# Side-chain swaps in a nanobody against a cupin protein

The target is a cupin domain-containing protein from Bacillaceae.

Target sequence: MDNPLFTPFLVVLNPGENQGNNITHKGQEFLYVIEGTLTVQIDQEGYILRRFDSIFLDSSKPHYWLNKTEKAVKFLCVTAEGE

Starting nanobody, numbered sequentially along the chain: QVQLQESGGGLVQAGGSLRLSCAASGTISRIFSDGWYRQAPGKEREFVAAIILGRYTLYADSVKGRFTISRDNAKNTVYLQMNSLKPEDTAVYYCAVQRDGIAGYDLYDYWGQGTQVTVSS

In silico complex, binder last:
């Protein structure tokens, strides 16, 4: 599939593995937690997602993923990118 | 048939810097994720950094703030800038690449041969 409208991918953050940068980009992002507990910071607010929780966010706001726990977190990320 | 070639390793004093490069040769239609892993003698290979879709960066806490991963799409090359190096960073560093296709963490199709980084105290 060339030039997909959205891109799904799986992320595993083990304890001590975290997203490096507060990030912004055009589009939208959907996150769905499969295992563990994920903290998602959007702008200056934190959201705690447990197994089977989801969040839909505007990617143009500063955001990033955090594992603040002693267990691995596994989640699906689906990004939709605009021009 | 993709080959990965790491470069930029070497011997450096604590507090110093090195920049690792990983150049991909051959035909790759799209790279989904690039990663750096390291293995010290007597230890298991451990995650260092990754860049997903040329955009999302991930770091092990032990290197966050000191190491920076980046990608040059035109050259099919991923870089690891390593600053404020410590003796515990001593290891063989491996790059890895996942092609476009099936989305998934840890589905690296290709691995480099490794480059030695030695940080003296």
């Amino acid at each position: 599939m060339d030039n997909p409208l959205f891109t799904p991918f799986l992320v595993v953050l083990n304890p001590g593995e975290n997203q490096g940068n507060n990030i912004t980009h055009k589009g939208q992002e959907f996150l769905y937690v499969i295992e563990g507990t994920l903290t998602v910071q959007i702008d200056q607010e934190g959201y705690i997602l447990r197994r089977f929780d989801s969040i839909f966010l505007d990617s143009s706001k500063p955001h990033y993923w955090l594992n603040k726990t002693e267990k691995a977190v596994k989640f699906l990320c689906v990004t939709a990118e605009g021009e | 048939q993709v080959q990965l070639q790491e470069s930029g390793g070497g011997l450096v004093q604590a507090g110093g810097s090195l920049r690792l490069s990983c150049a991909a040769s051959g035909t790759i239609s799209r790279i989904f994720s690039d990663g750096w892993y390291r293995q010290a003698p007597g230890k298991e290979r451990e995650f260092v950094a990754a860049i997903i879709l040329g955009r999302y960066t991930l770091y092990a806490d032990s290197v966050k703030g000191r190491f920076t991963i980046s990608r040059d799409n035109a050259k099919n090359t991923v870089y690891l800038q390593m600053n404020s190096l410590k003796p515990e960073d001593t290891a063989v560093y491996y790059c890895a690449v996942q092609r476009d296709g099936i989305a998934g963490y840890d589905l690296y199709d290709y691995w480099g041969q490794g480059t030695q980084v030695t940080v003296s105290s």

All structures and all effects of sequence changes described here are computed predictions, not measurements.

## L53I + G101M + G104D + Y105R

Mutant L53I + G101M + G104D + Y105R shows a predicted gain in affinity over the starting nanobody, which has no reliable pose. In CDR2, I53 rests on target F9. In CDR3, M101 packs against target P8 and F9 and pairs its backbone with target L10, D104 lies against target V12, and R105 forms a salt bridge with target E17. Added nonpolar surface and a complementary charge plausibly help, though no swap is isolated. This mutant becomes the running best.

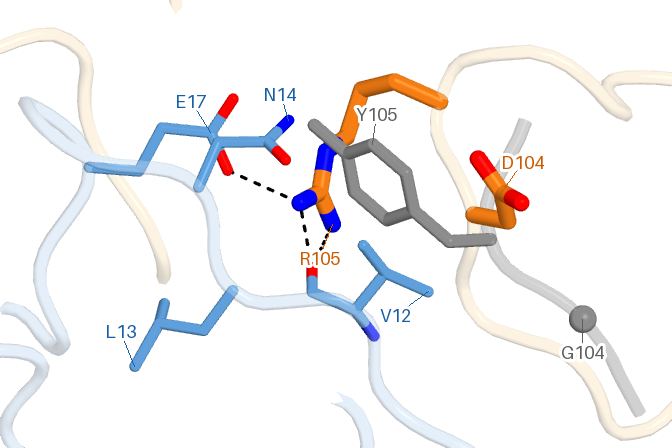
Y105R and G104D near target V12, L13, N14 and E17, with old side chains gray (overlaid on the new pose), new ones orange and target residues blue. Dashes in these pictures mark polar contacts in a single prediction; a bond that most other predictions lack is treated as absent in the text.

## R30M + T57I + L58I + Y59R

The predicted effect of R30M + T57I + L58I + Y59R is roughly neutral for binding. Binder positions 57 and 59 keep their backbone hydrogen bonds to target G20 and N18, bonds that need no particular side chain. I58 touches more of the target, while M30 loses a faint contact and binder K64 loses its hydrogen bond to target Y64. These changes may cancel, and the running best stays.

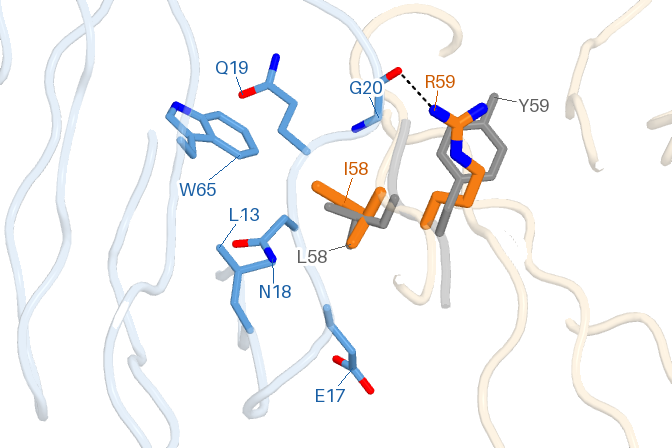
L58I and Y59R beside target L13, E17 to G20, and W65.

## Y56F

Under Y56F, predicted affinity moves sharply downward. Binder Y56 packs among target F9, I23, W65 and T79 and hydrogen-bonds to target H25 and E29. Phenylalanine lacks only the hydroxyl, yet the mutant cannot be placed reliably. This partly polar pocket appears to need the hydroxyl, and tyrosine is retained.

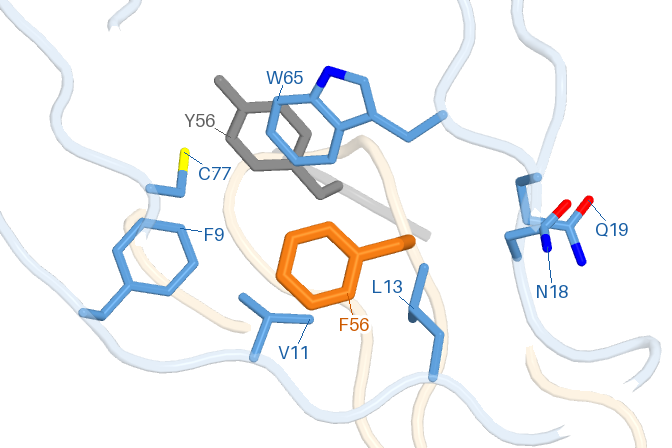
Y56F with target residues including F9, V11, Q19 and W65.

## L58N + A103V + R105A

Mutant L58N + A103V + R105A shows a large predicted loss in affinity. In the running best, L58 packs against target L13 and Q19, A103 pairs its backbone with target L10 and V12, and R105 bridges to target E17. The mutant has no dependable pose and is discarded. Lost charge, lost nonpolar packing or extra bulk beside the strand could each contribute.

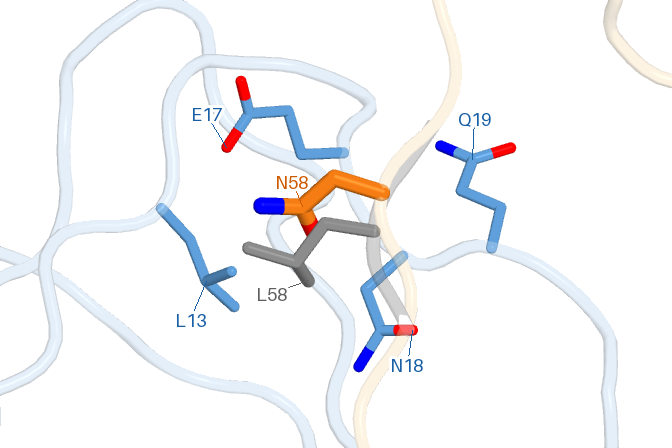
L58N near target L13, E17, N18 and Q19.

## S33L + L58D + I102V

The computed effect of S33L + L58D + I102V is favorable for binding. Position 58 trades target L13 for N18 while keeping Q19, a polar setting that may suit aspartate. V102 touches target L10 as isoleucine does, and position 33 still makes no lasting contact.

Elsewhere, binder R30 gains a hydrogen bond to target T7, and binder I52 and Y56 engage target Q19. Binder Y56 leaves target F9 and I23, and binder F47 leaves target E17. Credit cannot be divided, and all three swaps carry forward.

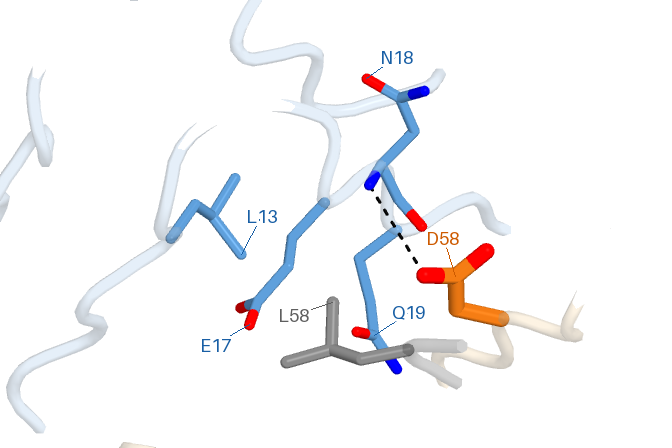
L58D beside target L13, E17, N18 and Q19.

## R30I + T57S + D106Y

Under R30I + T57S + D106Y, modelled affinity falls steeply. The three original residues hydrogen-bond to target T7, G20 and N14, respectively, T57 through its backbone. Isoleucine has no polar side-chain group, and tyrosine is much bulkier than aspartate, which may explain why no convincing pose remains. The swaps are dropped.

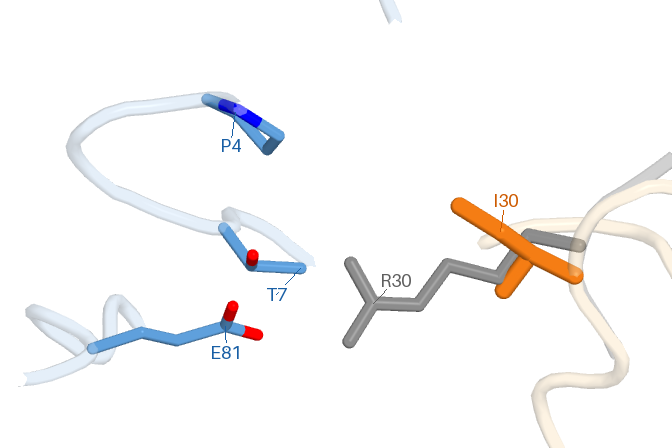
R30I, overlaid on the earlier pose, near target P4, T7 and E81.

## R99T

Mutant R99T shows a large predicted gain in affinity. Neither residue at this CDR3 position contacts the target steadily, so the effect is presumably indirect, perhaps through loop shape. Binder I52 moves from target Q19 to W65, a natural partner for a nonpolar side chain. Binder Y56 gives up target Q19 and N21, regaining its packing on I23 and its hydrogen bond to H25. T99 joins the running best.

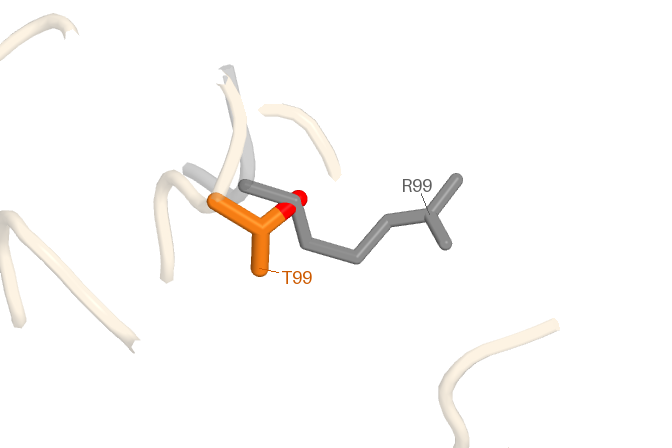
R99T, with no target residue close enough to draw.

## I53L + D58N + M101G + A103V

The predicted effect of I53L + D58N + M101G + A103V is strongly unfavorable for binding. Binder D58 hydrogen-bonds to the backbone of target N18 and Q19, whereas N58 only grazes that loop. G101 keeps its backbone pairing but loses target P8, and binder Y56 loses its bond to target H25. L53 still meets target F9, and V103 adds target V11, apparently without making up for these losses. None is kept.

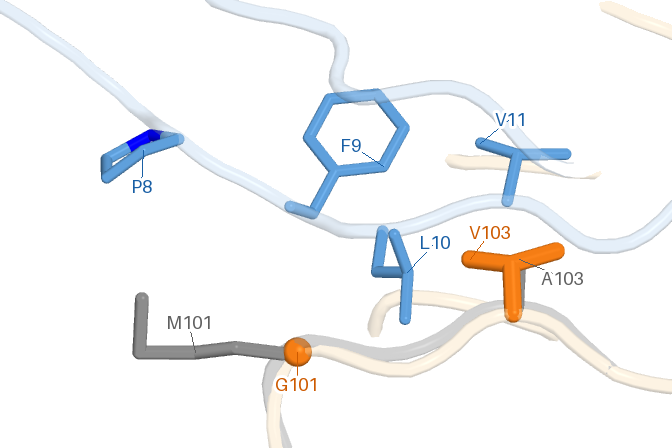
A103V and M101G along target P8, F9, L10 and V11.

## Y56W + T57I + D58Q

Under Y56W + T57I + D58Q, expected affinity drops sharply. In the running best, Y56 hydrogen-bonds to target H25, E29 and H63, the T57 backbone bonds to target Y64, and D58 holds the target loop at N18 and Q19. The mutant has no reliable pose and is set aside. Tryptophan is a likely contributor because, like phenylalanine, it lacks the hydroxyl.

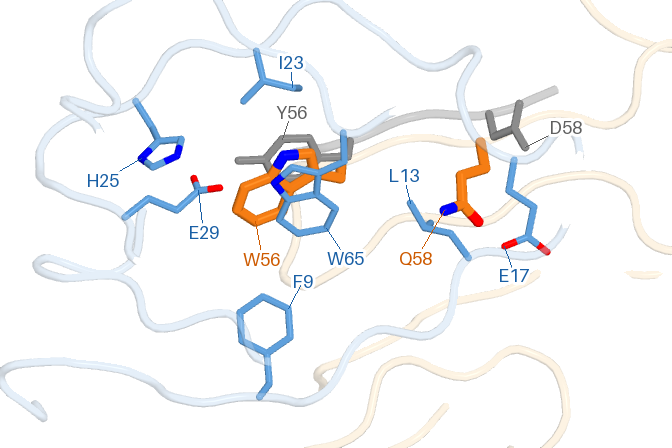
Y56W and D58Q with target residues including E17, I23, H25, E29 and W65.

## D58N + A103V + D104G

Mutant D58N + A103V + D104G shows a large computed loss in affinity. The swaps alter the binder's hold on target N18 and Q19, enlarge the residue paired with target L10 and V12, and remove the side chain beside target V12. No dependable pose results, perhaps because both CDR2 and CDR3 are disturbed. The running best stands.

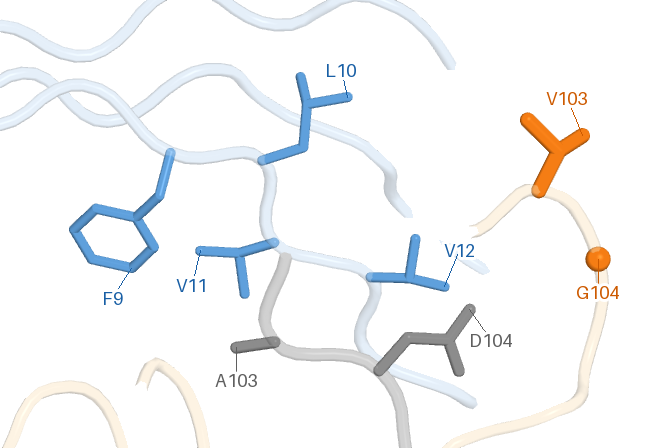
A103V and D104G, overlaid on the earlier pose, along target F9 to V12.

## I52V + D58N + D104N

The modelled effect of I52V + D58N + D104N is strongly unfavorable for binding. Valine shortens the side chain lying on target F9 and W65, while the asparagines remove negative charges beside target N18 and V12. Each swap looks conservative, but together they leave no credible pose and are dropped.

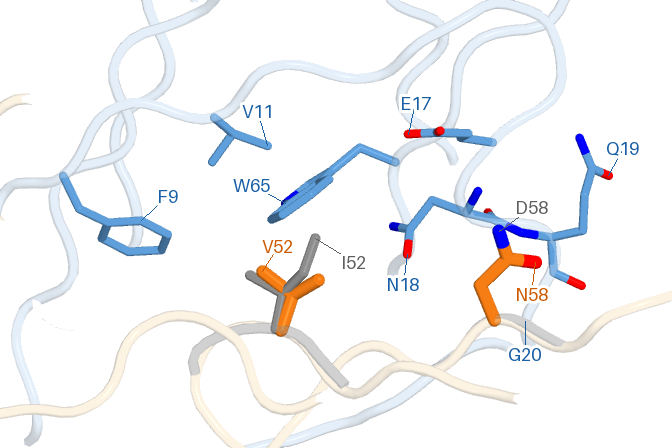
D58N and I52V, overlaid on the earlier pose, near target F9, N18, Q19 and W65.

## D104G

Under D104G alone, predicted affinity moves far downward. Binder D104 packs against target V12, but the mutant adopts a different pose in which G104 pairs with the backbone of target F56. Glycine's flexibility may loosen the CDR3 strand, although the packing contact does not explain whether the charge matters. Aspartate stays.

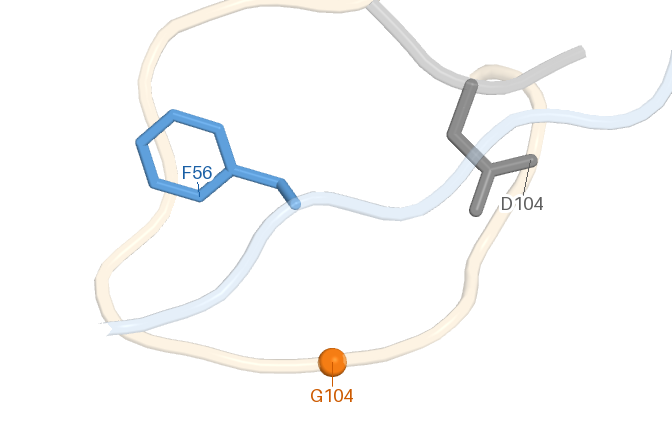
D104G near target F56, with the old binder overlaid on the new pose.

## F32N

Mutant F32N shows a large predicted loss in affinity. In CDR1, F32 packs against target T7 and F9, while the smaller, polar N32 merely brushes F9. Binder A103 also loses target F9, and binder R30 exchanges its bonds with target T7 and E81 for one to the backbone of P8. The ring seems to support this whole patch and is retained.

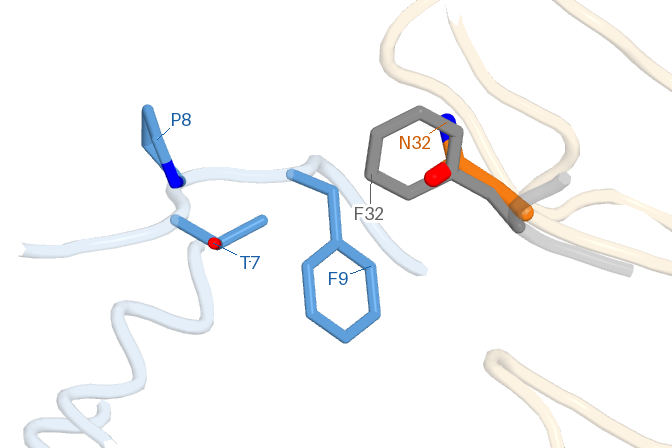
F32N beside target T7, P8 and F9.

## I52V + M101W + D104M + D106K

The expected effect of I52V + M101W + D104M + D106K is strongly unfavorable for binding. In the running best, I52 meets target F9 and W65, M101 meets target P8 and L10, D104 meets target V12, and D106 skims target N14. The mutant cannot be placed reliably, possibly because CDR3 becomes bulkier and loses two negative charges. It is discarded.

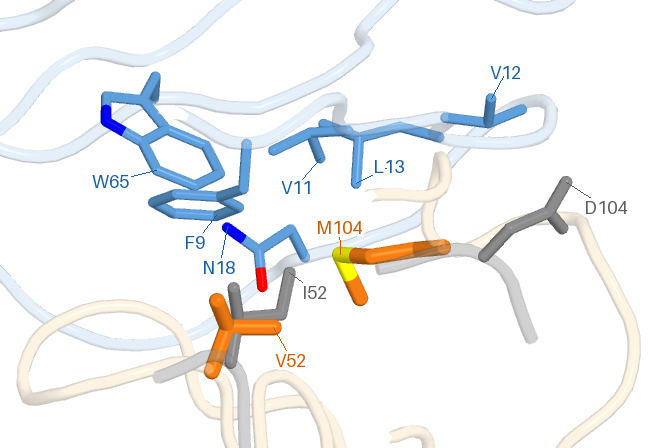
I52V and D104M, overlaid on the earlier pose, near target F9, V11, V12 and W65.

## S29F + Q98N + L107N

Under S29F + Q98N + L107N, predicted affinity moves upward. Binder S29 makes no lasting contact, whereas F29 rests on target P4, a common pairing of aromatic ring and proline. Positions 98 and 107 remain without steady contacts. Binder A103 gains target V11, although binder D106 now sits near the like charge of target E17. The ring is a plausible but unisolated cause, and all three swaps carry forward.

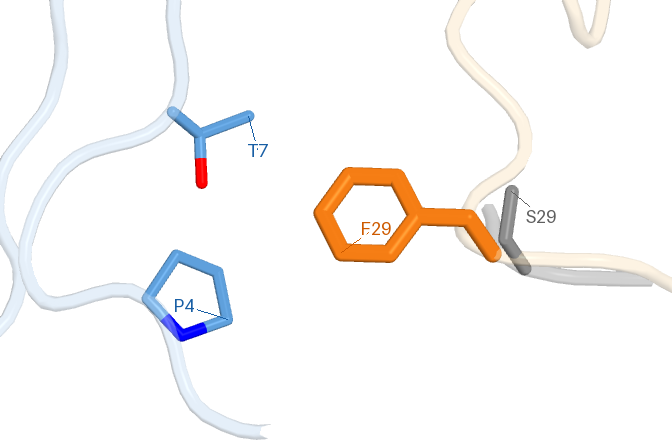
S29F near target P4 and T7.

## I52A + T57I + D104E + D106E

Mutant I52A + T57I + D104E + D106E shows a large modelled loss in affinity. Alanine removes most of the side chain touching target F9 and W65, and the glutamates keep their charge but reach farther beside target V12 and N14. Binder T57 only grazes the target, and T57I appears in an earlier neutral mutant, so it is a weaker suspect. No reliable pose remains, and the running best stays.

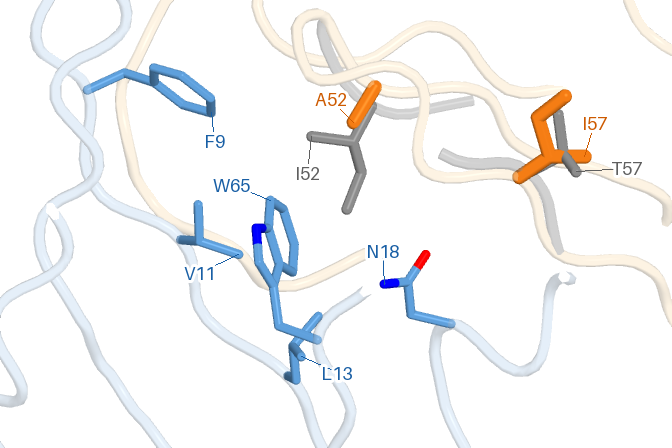
I52A and T57I, overlaid on the earlier pose, near target F9, V11, N18 and W65.

## F32G + I53V + Y56P + D106N

The predicted effect of F32G + I53V + Y56P + D106N is strongly unfavorable for binding. The swaps cut back two side chains on target F9, remove the tyrosine bonded to target H25, E29 and H63, and neutralize the residue bonded to target N14. Any relief of repulsion from target E17 is probably outweighed by losing both rings. The mutant has no convincing pose and is dropped.

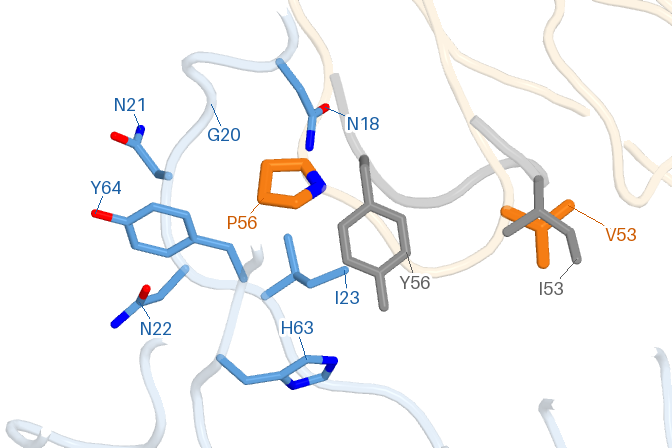
Y56P and I53V, overlaid on the earlier pose, near target N18, I23, H63 and Y64.

## What the target wants from a binder

The best design overall carries S29F + S33L + L53I + L58D + Q98N + R99T + G101M + I102V + G104D + Y105R + L107N. Its interface is confidently modelled, and its predicted binding is far better than the starting nanobody's.

Final sequence: QVQLQESGGGLVQAGGSLRLSCAASGTIFRIFLDGWYRQAPGKEREFVAAIIIGRYTDYADSVKGRFTISRDNAKNTVYLQMNSLKPEDTAVYYCAVNTDMVADRDNYDYWGQGTQVTVSS

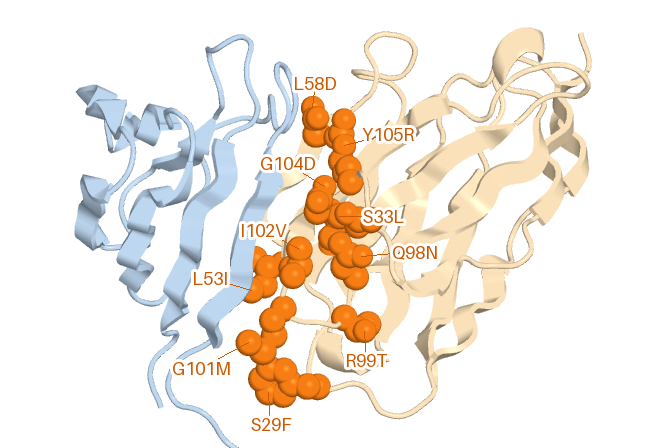
The final complex, with the target pale blue, the binder pale orange and side chains that differ from the start as orange spheres.

The predictions favor a CDR3 that pairs with the target strand at L10 and V12 through the backbones of binder M101 and A103, and a nonpolar cluster of binder F32, I52, I53 and M101 around target F9. Single swaps give the firmest preferences: tyrosine over phenylalanine at 56, phenylalanine over asparagine at 32, aspartate over glycine at 104 and, away from the contacts, threonine over arginine at 99.

Grouped swaps more tentatively favor aspartate at 58 for the target's N18 and Q19 backbone, arginine at 105 for target E17, and a ring at 29 for target P4. In the final model, binder R30 and R55 also supply positive charge to target E81.

The predictions argue against removing the hydroxyl at 56, the ring at 32 or the side chain at 104. Smaller residues at 52, amides at 58, valine at 103 and replacements for D106 also warrant caution, though each is seen only alongside other swaps.